User: The target is a bacterial anticodon-binding domain-containing protein: MIEPTFGVERSLLAAVTSAYTEEKVGNESRVVMKFPKNLAPVKIAVFPLLKNKPKLVEKAHEIFNTLKEDYMCEFDDNGNIGKRYRRQDEIGTPYCITIDFDTLDDKTVTVRDRNTMKQERVKITDLKAFFEKSF

The starting minibinder is: SPRAAAEALALPQLKIAAPLRAELIAKLAKAGSKKDKQQEIFEYRKNLVKKFAELFKKNPKVLKSMQENFSVGELLDIFSKVAARHQ

The two are predicted to dock like this:
Amino acid sequence: MIEPTFGVERSLLAAVTSAYTEEKVGNESRVVMKFPKNLAPVKIAVFPLLKNKPKLVEKAHEIFNTLKEDYMCEFDDNGNIGKRYRRQDEIGTPYCITIDFDTLDDKTVTVRDRNTMKQERVKITDLKAFFEKSF
Amino acid sequence: SPRAAAEALALPQLKIAAPLRAELIAKLAKAGSKKDKQQEIFEYRKNLVKKFAELFKKNPKVLKSMQENFSVGELLDIFSKVAARHQ
Repeated sequence: MIEPTFGVERSLLAAVTSAYTEEKVGNESRVVMKFPKNLAPVKIAVFPLLKNKPKLVEKAHEIFNTLKEDYMCEFDDNGNIGKRYRRQDEIGTPYCITIDFDTLDDKTVTVRDRNTMKQERVKITDLKAFFEKSF
Repeated sequence: SPRAAAEALALPQLKIAAPLRAELIAKLAKAGSKKDKQQEIFEYRKNLVKKFAELFKKNPKVLKSMQENFSVGELLDIFSKVAARHQ
């Protein structure tokens, strides 16, 4: 236990030094930790689009609780979605999942890629296979 | 020099990490389950990444020099030697 903590900080220091990137995104910039996916402390972040919509929050918790069985995950419902993406970029999270109103209709979520910032819709039932291929 | 810059930045990072490591050790001593211990280590790693990022935002030229001159393995070696000197 204590031994992993000593190794973690030095390895993480070296990894952060190597992965730290500032990129221009339109008229703004972002800080992104471009870790190899296996080194990121959080693998998958899970967001309800809106904090005050119980059906979105409930679905987001369901997906979060399922995924955390296999991956280090973080749940975040604070602030607007763009700020949440920025917070995850800064700790190097490879993927962010967003549960939105379309999710309630068609059982798909968006999956955002850290490196490209692009999103695609993935069926909830396909998430396991998606991440098995990705990690 | 790039190596001297890497060593100079390593010390502030060790000073940032020390109180977080002390906090983690105390929490691990109190944690009852393996899941609780894993959660504490997870939060510790996230907090370290955030704090190291803040340091690099303030030191962009030093960081760029380090990235240009050293692999991750070389950086680990440099940082380990600085840690050994400062205990």

Expert: All structures and binding effects here are computed predictions, not measurements.

User: Binder Ser80 only grazes target Arg10. Does S80D improve binding, or is it a liability?

Expert: Neither; it's predicted to be neutral. Asp80 forms a salt bridge with Arg10, perhaps only repaying the cost of shedding water. The start remains the incumbent, the design each mutant builds on and is compared with.

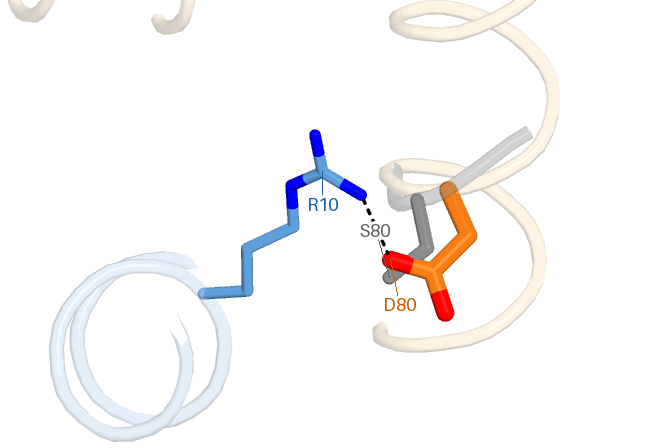
S80D beside target Arg10, with the old side chain gray, the new orange and the target blue. In every panel, a dashed line is a polar contact in that particular model; some don't hold up in repeat predictions, and the text doesn't count them.

User: Binder Arg45 hydrogen-bonds to target Leu39's backbone, Phe56 covers target Val16, Thr17 and Tyr20, and Val72 meets target Ala14 and Ser18. Are R45P, F56L and V72M likely to make the binder stickier?

Expert: No, it's predicted to be far less sticky. The hydrogen bond disappears, Leu56 misses Tyr20 and the binder shifts, though Met72 adds target Ala15. Proline plausibly disturbs helix 2, but no replacement is isolated.

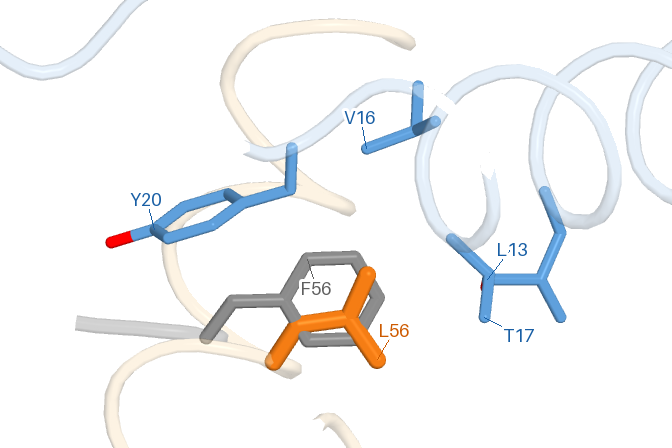
F56L with target Val16, Thr17 and Tyr20.

User: Binder Gln13 touches target Leu13, while Val49 nestles among target Leu12, Val16, Met33, Phe35 and Ile91. How would binding shift with Q13F and V49A?

Expert: It's expected to weaken. Phe13 keeps Leu13, but Ala49 reaches only Ile91, suggesting an underfilled hydrophobic pocket.

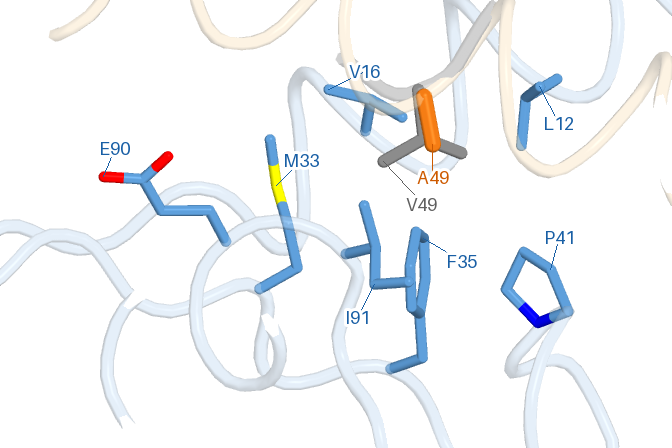
V49A among target Leu12, Val16, Met33, Phe35 and Ile91.

User: Estimate whether V49N alone, in that pocket, improves, impairs or maintains binding.

Expert: It impairs predicted binding. Asn49 keeps target Ile91 and hydrogen-bonds to target Glu90's backbone, apparently a poor trade for valine's nonpolar contacts.

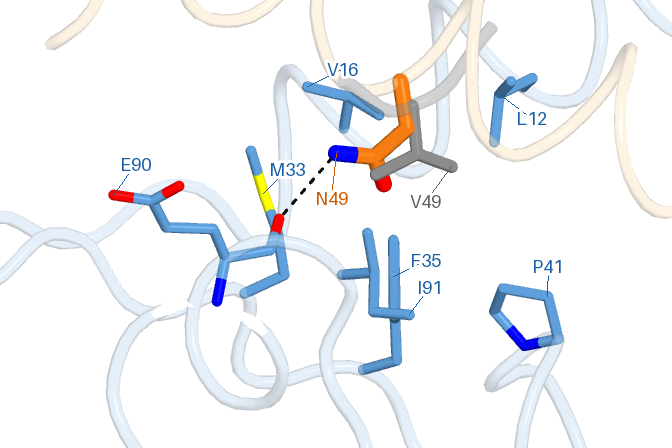
V49N with target Met33, Phe35, Glu90 and Ile91.

User: Binder Arg45 meets target Leu39 and Pro41, Ala53 touches target Tyr20, and Ser80 skims target Arg10. Is combining R45L, A53V and S80D harmful or helpful?

Expert: Very harmful, the predictions say. The binder can't be placed reliably, so contacts offer no explanation. Both mutants lacking Arg45 fare badly, hinting that it matters.

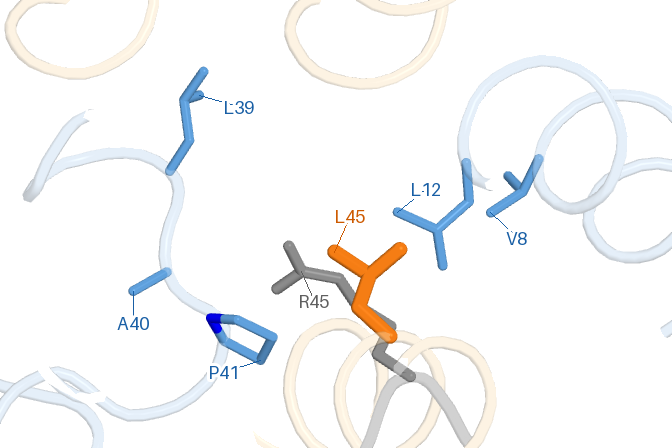
R45L near target Leu12, Leu39 and Pro41.

User: Binder Leu48 rests against target Leu12, beside Val49 in its pocket. Do L48K and V49Y improve binding, or are they a liability?

Expert: They're a large predicted liability. Lys48 pairs with target Glu9, and Tyr49 meets target Val16, Phe35 and Pro41, losing Leu12, Met33 and Ile91. Tyrosine may be too bulky, though lysine could share the blame.

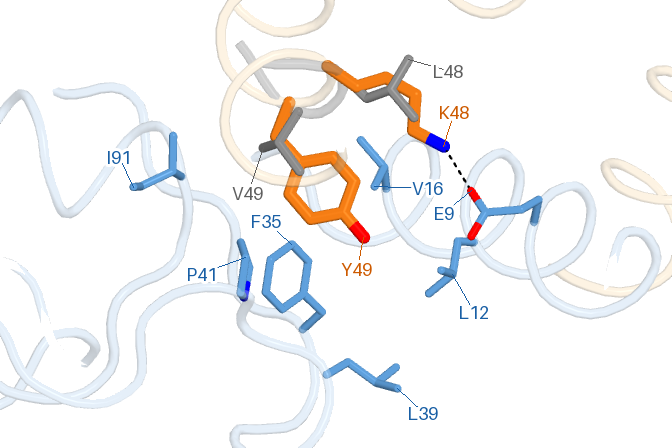
V49Y and L48K with target Glu9, Leu12, Val16 and Phe35.

User: Is Q13M, where helix 1 touches target Leu13, likely to make the binder stickier?

Expert: Yes, it's modelled as stickier, and becomes the incumbent. Met13 keeps that contact and binder Leu14 joins in, although Val49 loses target Leu12 and Val16. A flexible nonpolar chain probably suits the leucine better than an amide does.

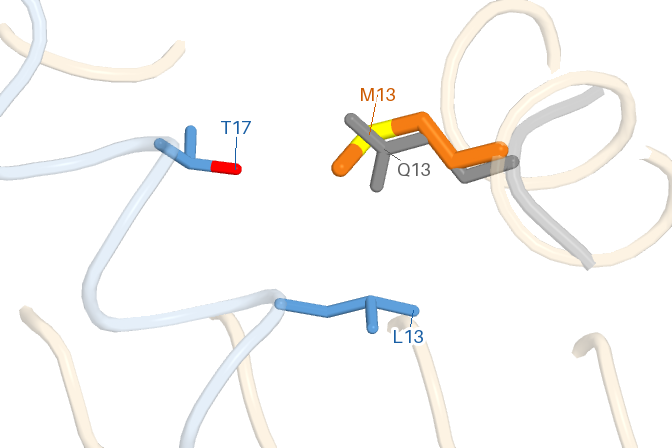
Q13M beside target Leu13 and Thr17.

User: Binder Met13 now touches target Leu13, and Leu76 meets target Arg10 and Ser11. How would binding shift with M13V and L76M?

Expert: Predicted binding weakens. Val13 still reaches Leu13, but binder Leu14 lets go, and Met76 trades Arg10 for target Ala14. Either loss might be responsible.

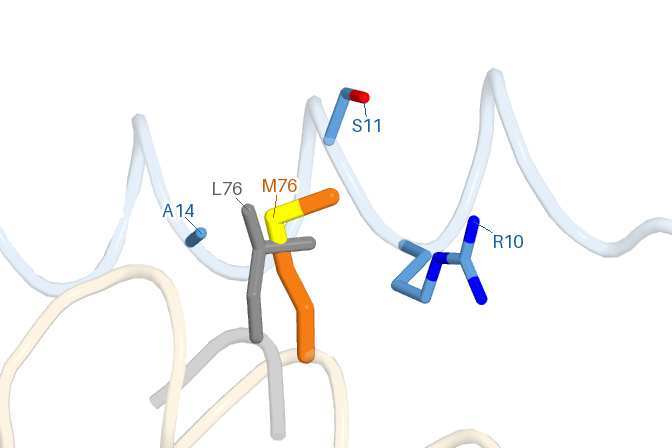
L76M with target Arg10, Ser11 and Ala14.

User: Binder Lys46 pairs with target Glu74 and touches Ile91; binder Phe56 covers target Val16, Thr17, Tyr20 and Met33. Do you estimate that K46R with F56R improves, impairs or maintains binding?

Expert: It greatly impairs computed binding. Arg46 preserves the salt bridge, whereas Arg56 retains only Tyr20. Putting charge on that largely nonpolar patch is the likelier problem.

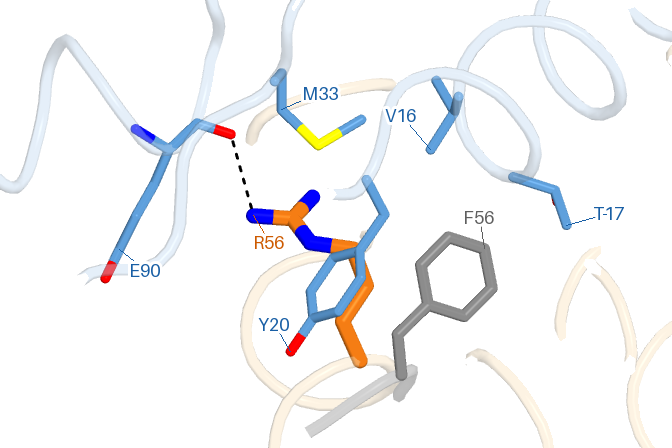
F56R with target Val16, Thr17, Tyr20 and Met33.

User: Binder Tyr44 brushes target Glu9, Lys46 pairs with target Glu74, and Phe79 covers target Leu13 and Ala14. Are Y44N, K46M and F79D harmful or helpful?

Expert: Harmful, as modelled. Asn44 has no lasting contact, Met46 forfeits the salt bridge, and Asp79 leaves its patch to pair with target Arg10. Lost hydrophobic cover may contribute.

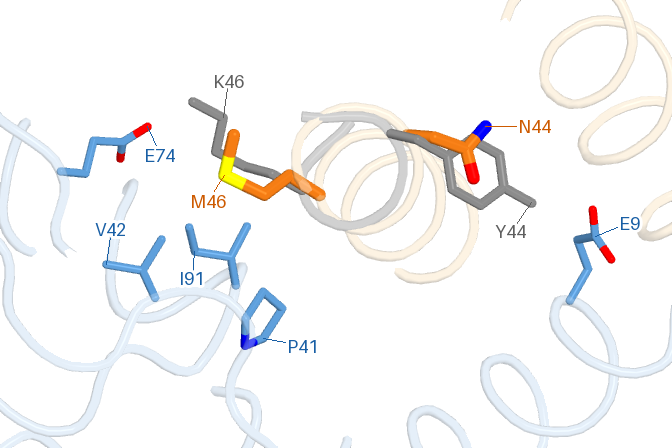
K46M and Y44N with target Glu9, Glu74 and Ile91.

User: Binder Ala53 skims target Tyr20, Met33 and Glu90, while Leu63 on helix 3 touches target Thr17 and Tyr20. Do A53V and L63V improve binding, or are they a liability?

Expert: They improve predicted binding, and both enter the incumbent. Val53 settles against Met33 and Glu90, while Val63 keeps only Tyr20. Filling spare room at 53 is a plausible cause, though not isolated.

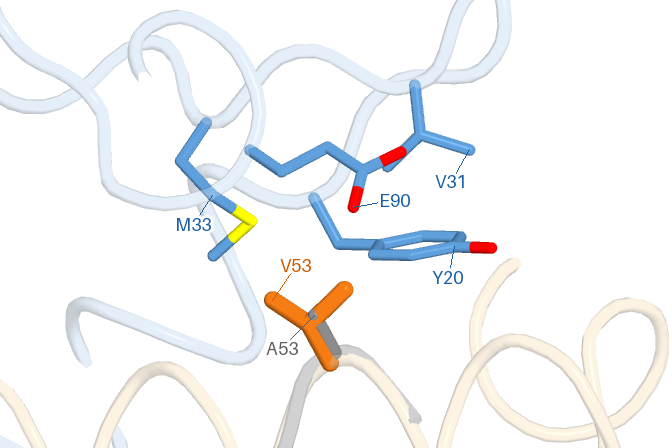
A53V among target Tyr20, Val31, Met33 and Glu90.

User: Binder Leu48 now just grazes target Glu9 and Leu12; Phe79 still covers target Leu13 and Ala14. Are L48V and F79L likely to make the binder stickier?

Expert: No, it's expected to be less sticky. Leu79 keeps both partners and Val48 brushes Leu13. Both side chains shrink, but the contacts don't clearly explain the decline.

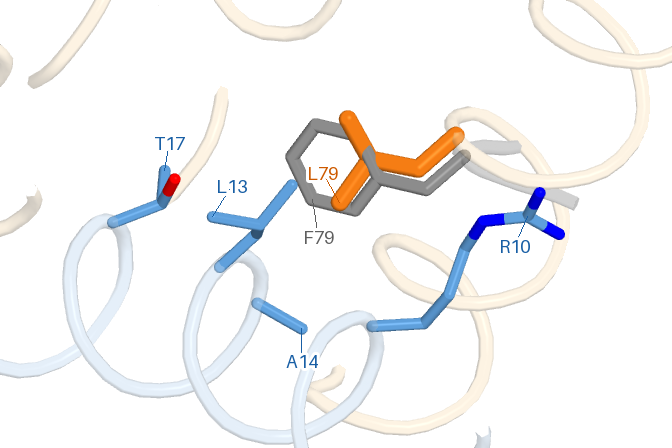
F79L beside target Leu13 and Ala14.

User: With those same residues, plus binder Lys46 opposite target Glu74, how would binding shift under K46L, L48V and F79D?

Expert: It's predicted to weaken. Leu46 loses the salt bridge, resting on target Pro41, Val42 and Ile91. Asp79 hydrogen-bonds to target Leu13's backbone but loses Ala14. Aspartate may cover this patch poorly, though L48V is also a repeat suspect.

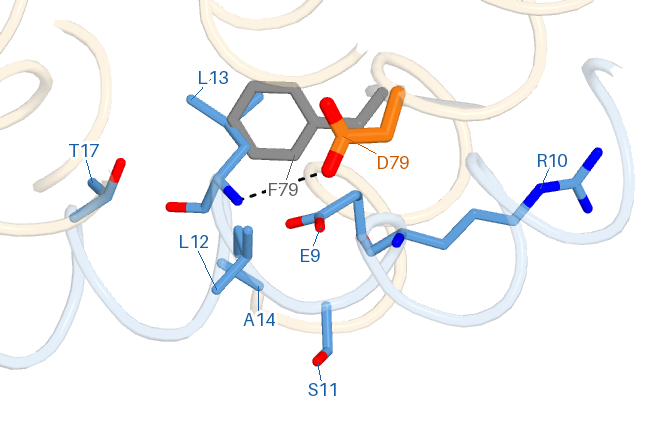
F79D with target Arg10, Leu13 and Ala14.

User: Binder Arg21 meets target Phe6 and Glu9, Phe42 covers target Pro41, Val42 and Met72, and Phe79 covers target Leu13 and Ala14. Estimate whether combining R21K, F42T and F79R improves, impairs or maintains binding.

Expert: It maintains predicted binding, so the incumbent stays. Lys21 keeps the Glu9 salt bridge, and Thr42 retains only Met72. Arg79 hydrogen-bonds to Glu9's backbone and lies along target Arg10 and Leu13, its long chain perhaps standing in for the ring.

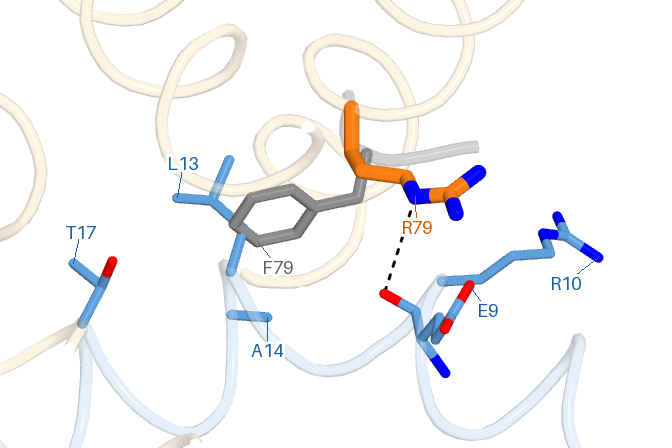
F79R with target Glu9, Arg10 and Leu13.

User: Binder Tyr44 hydrogen-bonds to target Glu9, and Lys46 pairs with target Glu74. Are Y44H and K46V harmful or helpful?

Expert: Neither, by prediction, and the incumbent stands. His44 finds no stable partner and Val46 touches target Pro41, so both polar links seem dispensable.

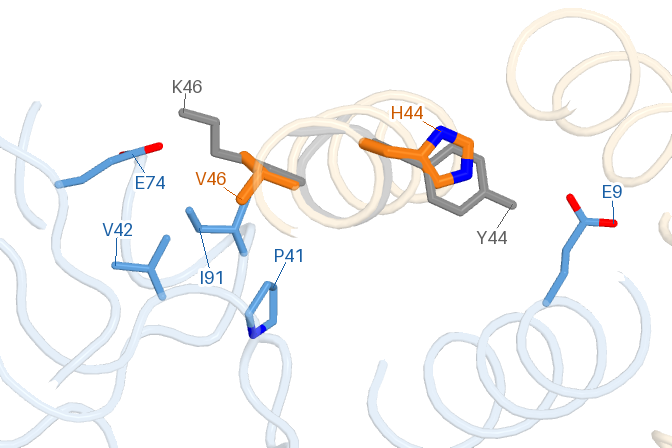
K46V and Y44H with target Glu9, Pro41 and Glu74.

User: Binder Phe52 touches target Leu13 and Val16. On helix 4, Phe79 covers target Leu13 and Ala14, and Ser80 grazes target Arg10. Do F52H, F79Y and S80D improve binding, or are they a liability?

Expert: They improve computed binding, and all enter the incumbent. Tyr79 keeps the ring's contacts and hydrogen-bonds to target Thr17, Asp80 pairs with Arg10, and His52 retains only Leu13. Binder Leu24 and Leu28 also reach target Pro4. Since S80D alone is neutral in the starting design, tyrosine's hydroxyl is an appealing but unproven explanation.

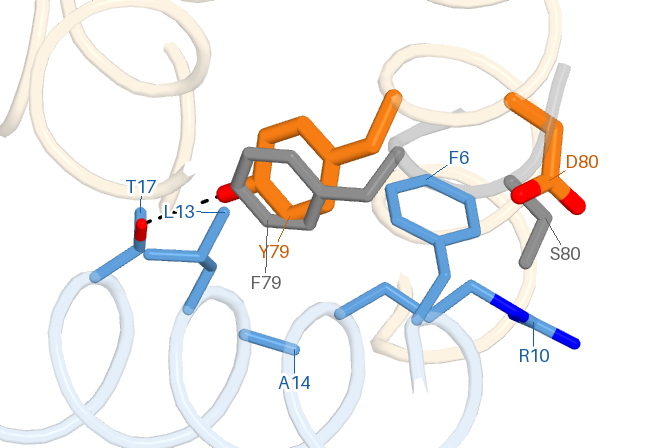
F79Y and S80D with target Arg10, Leu13, Ala14 and Thr17.

User: Binder Lys50 touches target Ile91, and Gln67 hydrogen-bonds to the backbone of target Thr17 and Tyr20. Are K50Q and Q67E likely to make the binder stickier?

Expert: No, it's predicted to be far less sticky. Gln50 keeps Ile91, but Glu67 loses the backbone bonds, probably because glutamate lacks glutamine's hydrogen-bond donor.

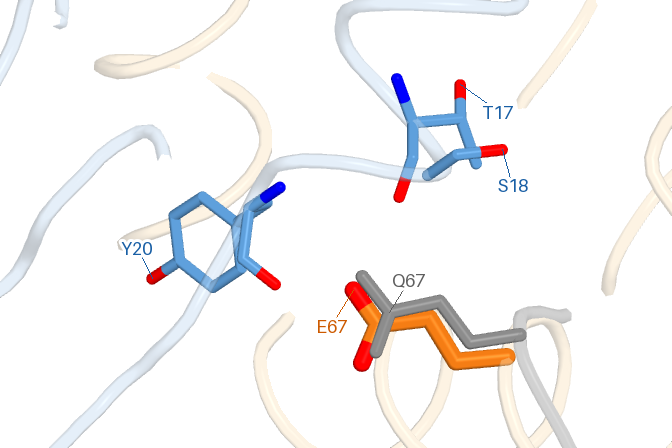
Q67E near target Thr17, Ser18 and Tyr20.

User: Which design ranks highest overall?

Expert: The incumbent carrying Q13M, F52H, A53V, L63V, F79Y and S80D, predicted to bind far better than the start: SPRAAAEALALPMLKIAAPLRAELIAKLAKAGSKKDKQQEIFEYRKNLVKKHVELFKKNPKVVKSMQENFSVGELLDIYDKVAARHQ

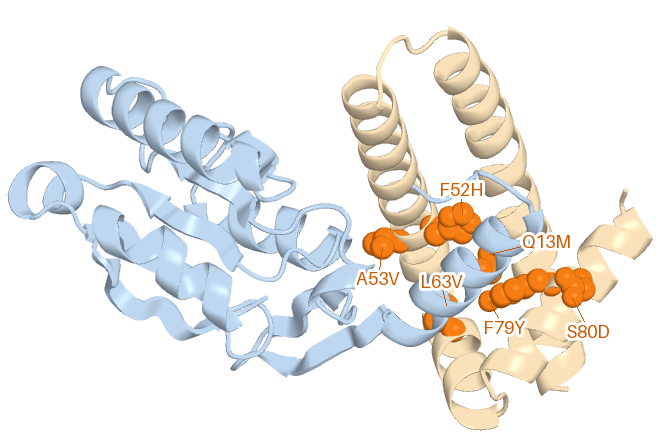
The final complex, target pale blue and binder pale orange, with changed side chains as orange spheres.

User: What does this target want from a binder?

Expert: The predictions favor a closely fitted nonpolar core on helix 2: Val49 against target Met33, Phe35 and Ile91, Val53 beside target Met33, and Phe56 over target Val16, Thr17 and Tyr20. Around target Leu13, they favor flexible Met13 and aromatic Tyr79. The polar groups that appear worth keeping on the binder are Gln67's amide, Tyr79's hydroxyl and possibly Arg45, while salt bridges from positions 46 and 80 seem to matter less.

They disfavor tiny, polar or bulky residues at binder position 49, charge at 56, acids at 67 or 79, and proline within helix 2. Only the preferences for Met13 over glutamine and Val49 over asparagine, and the indifference to Asp80, rest on single replacements; the rest are inferred from combinations.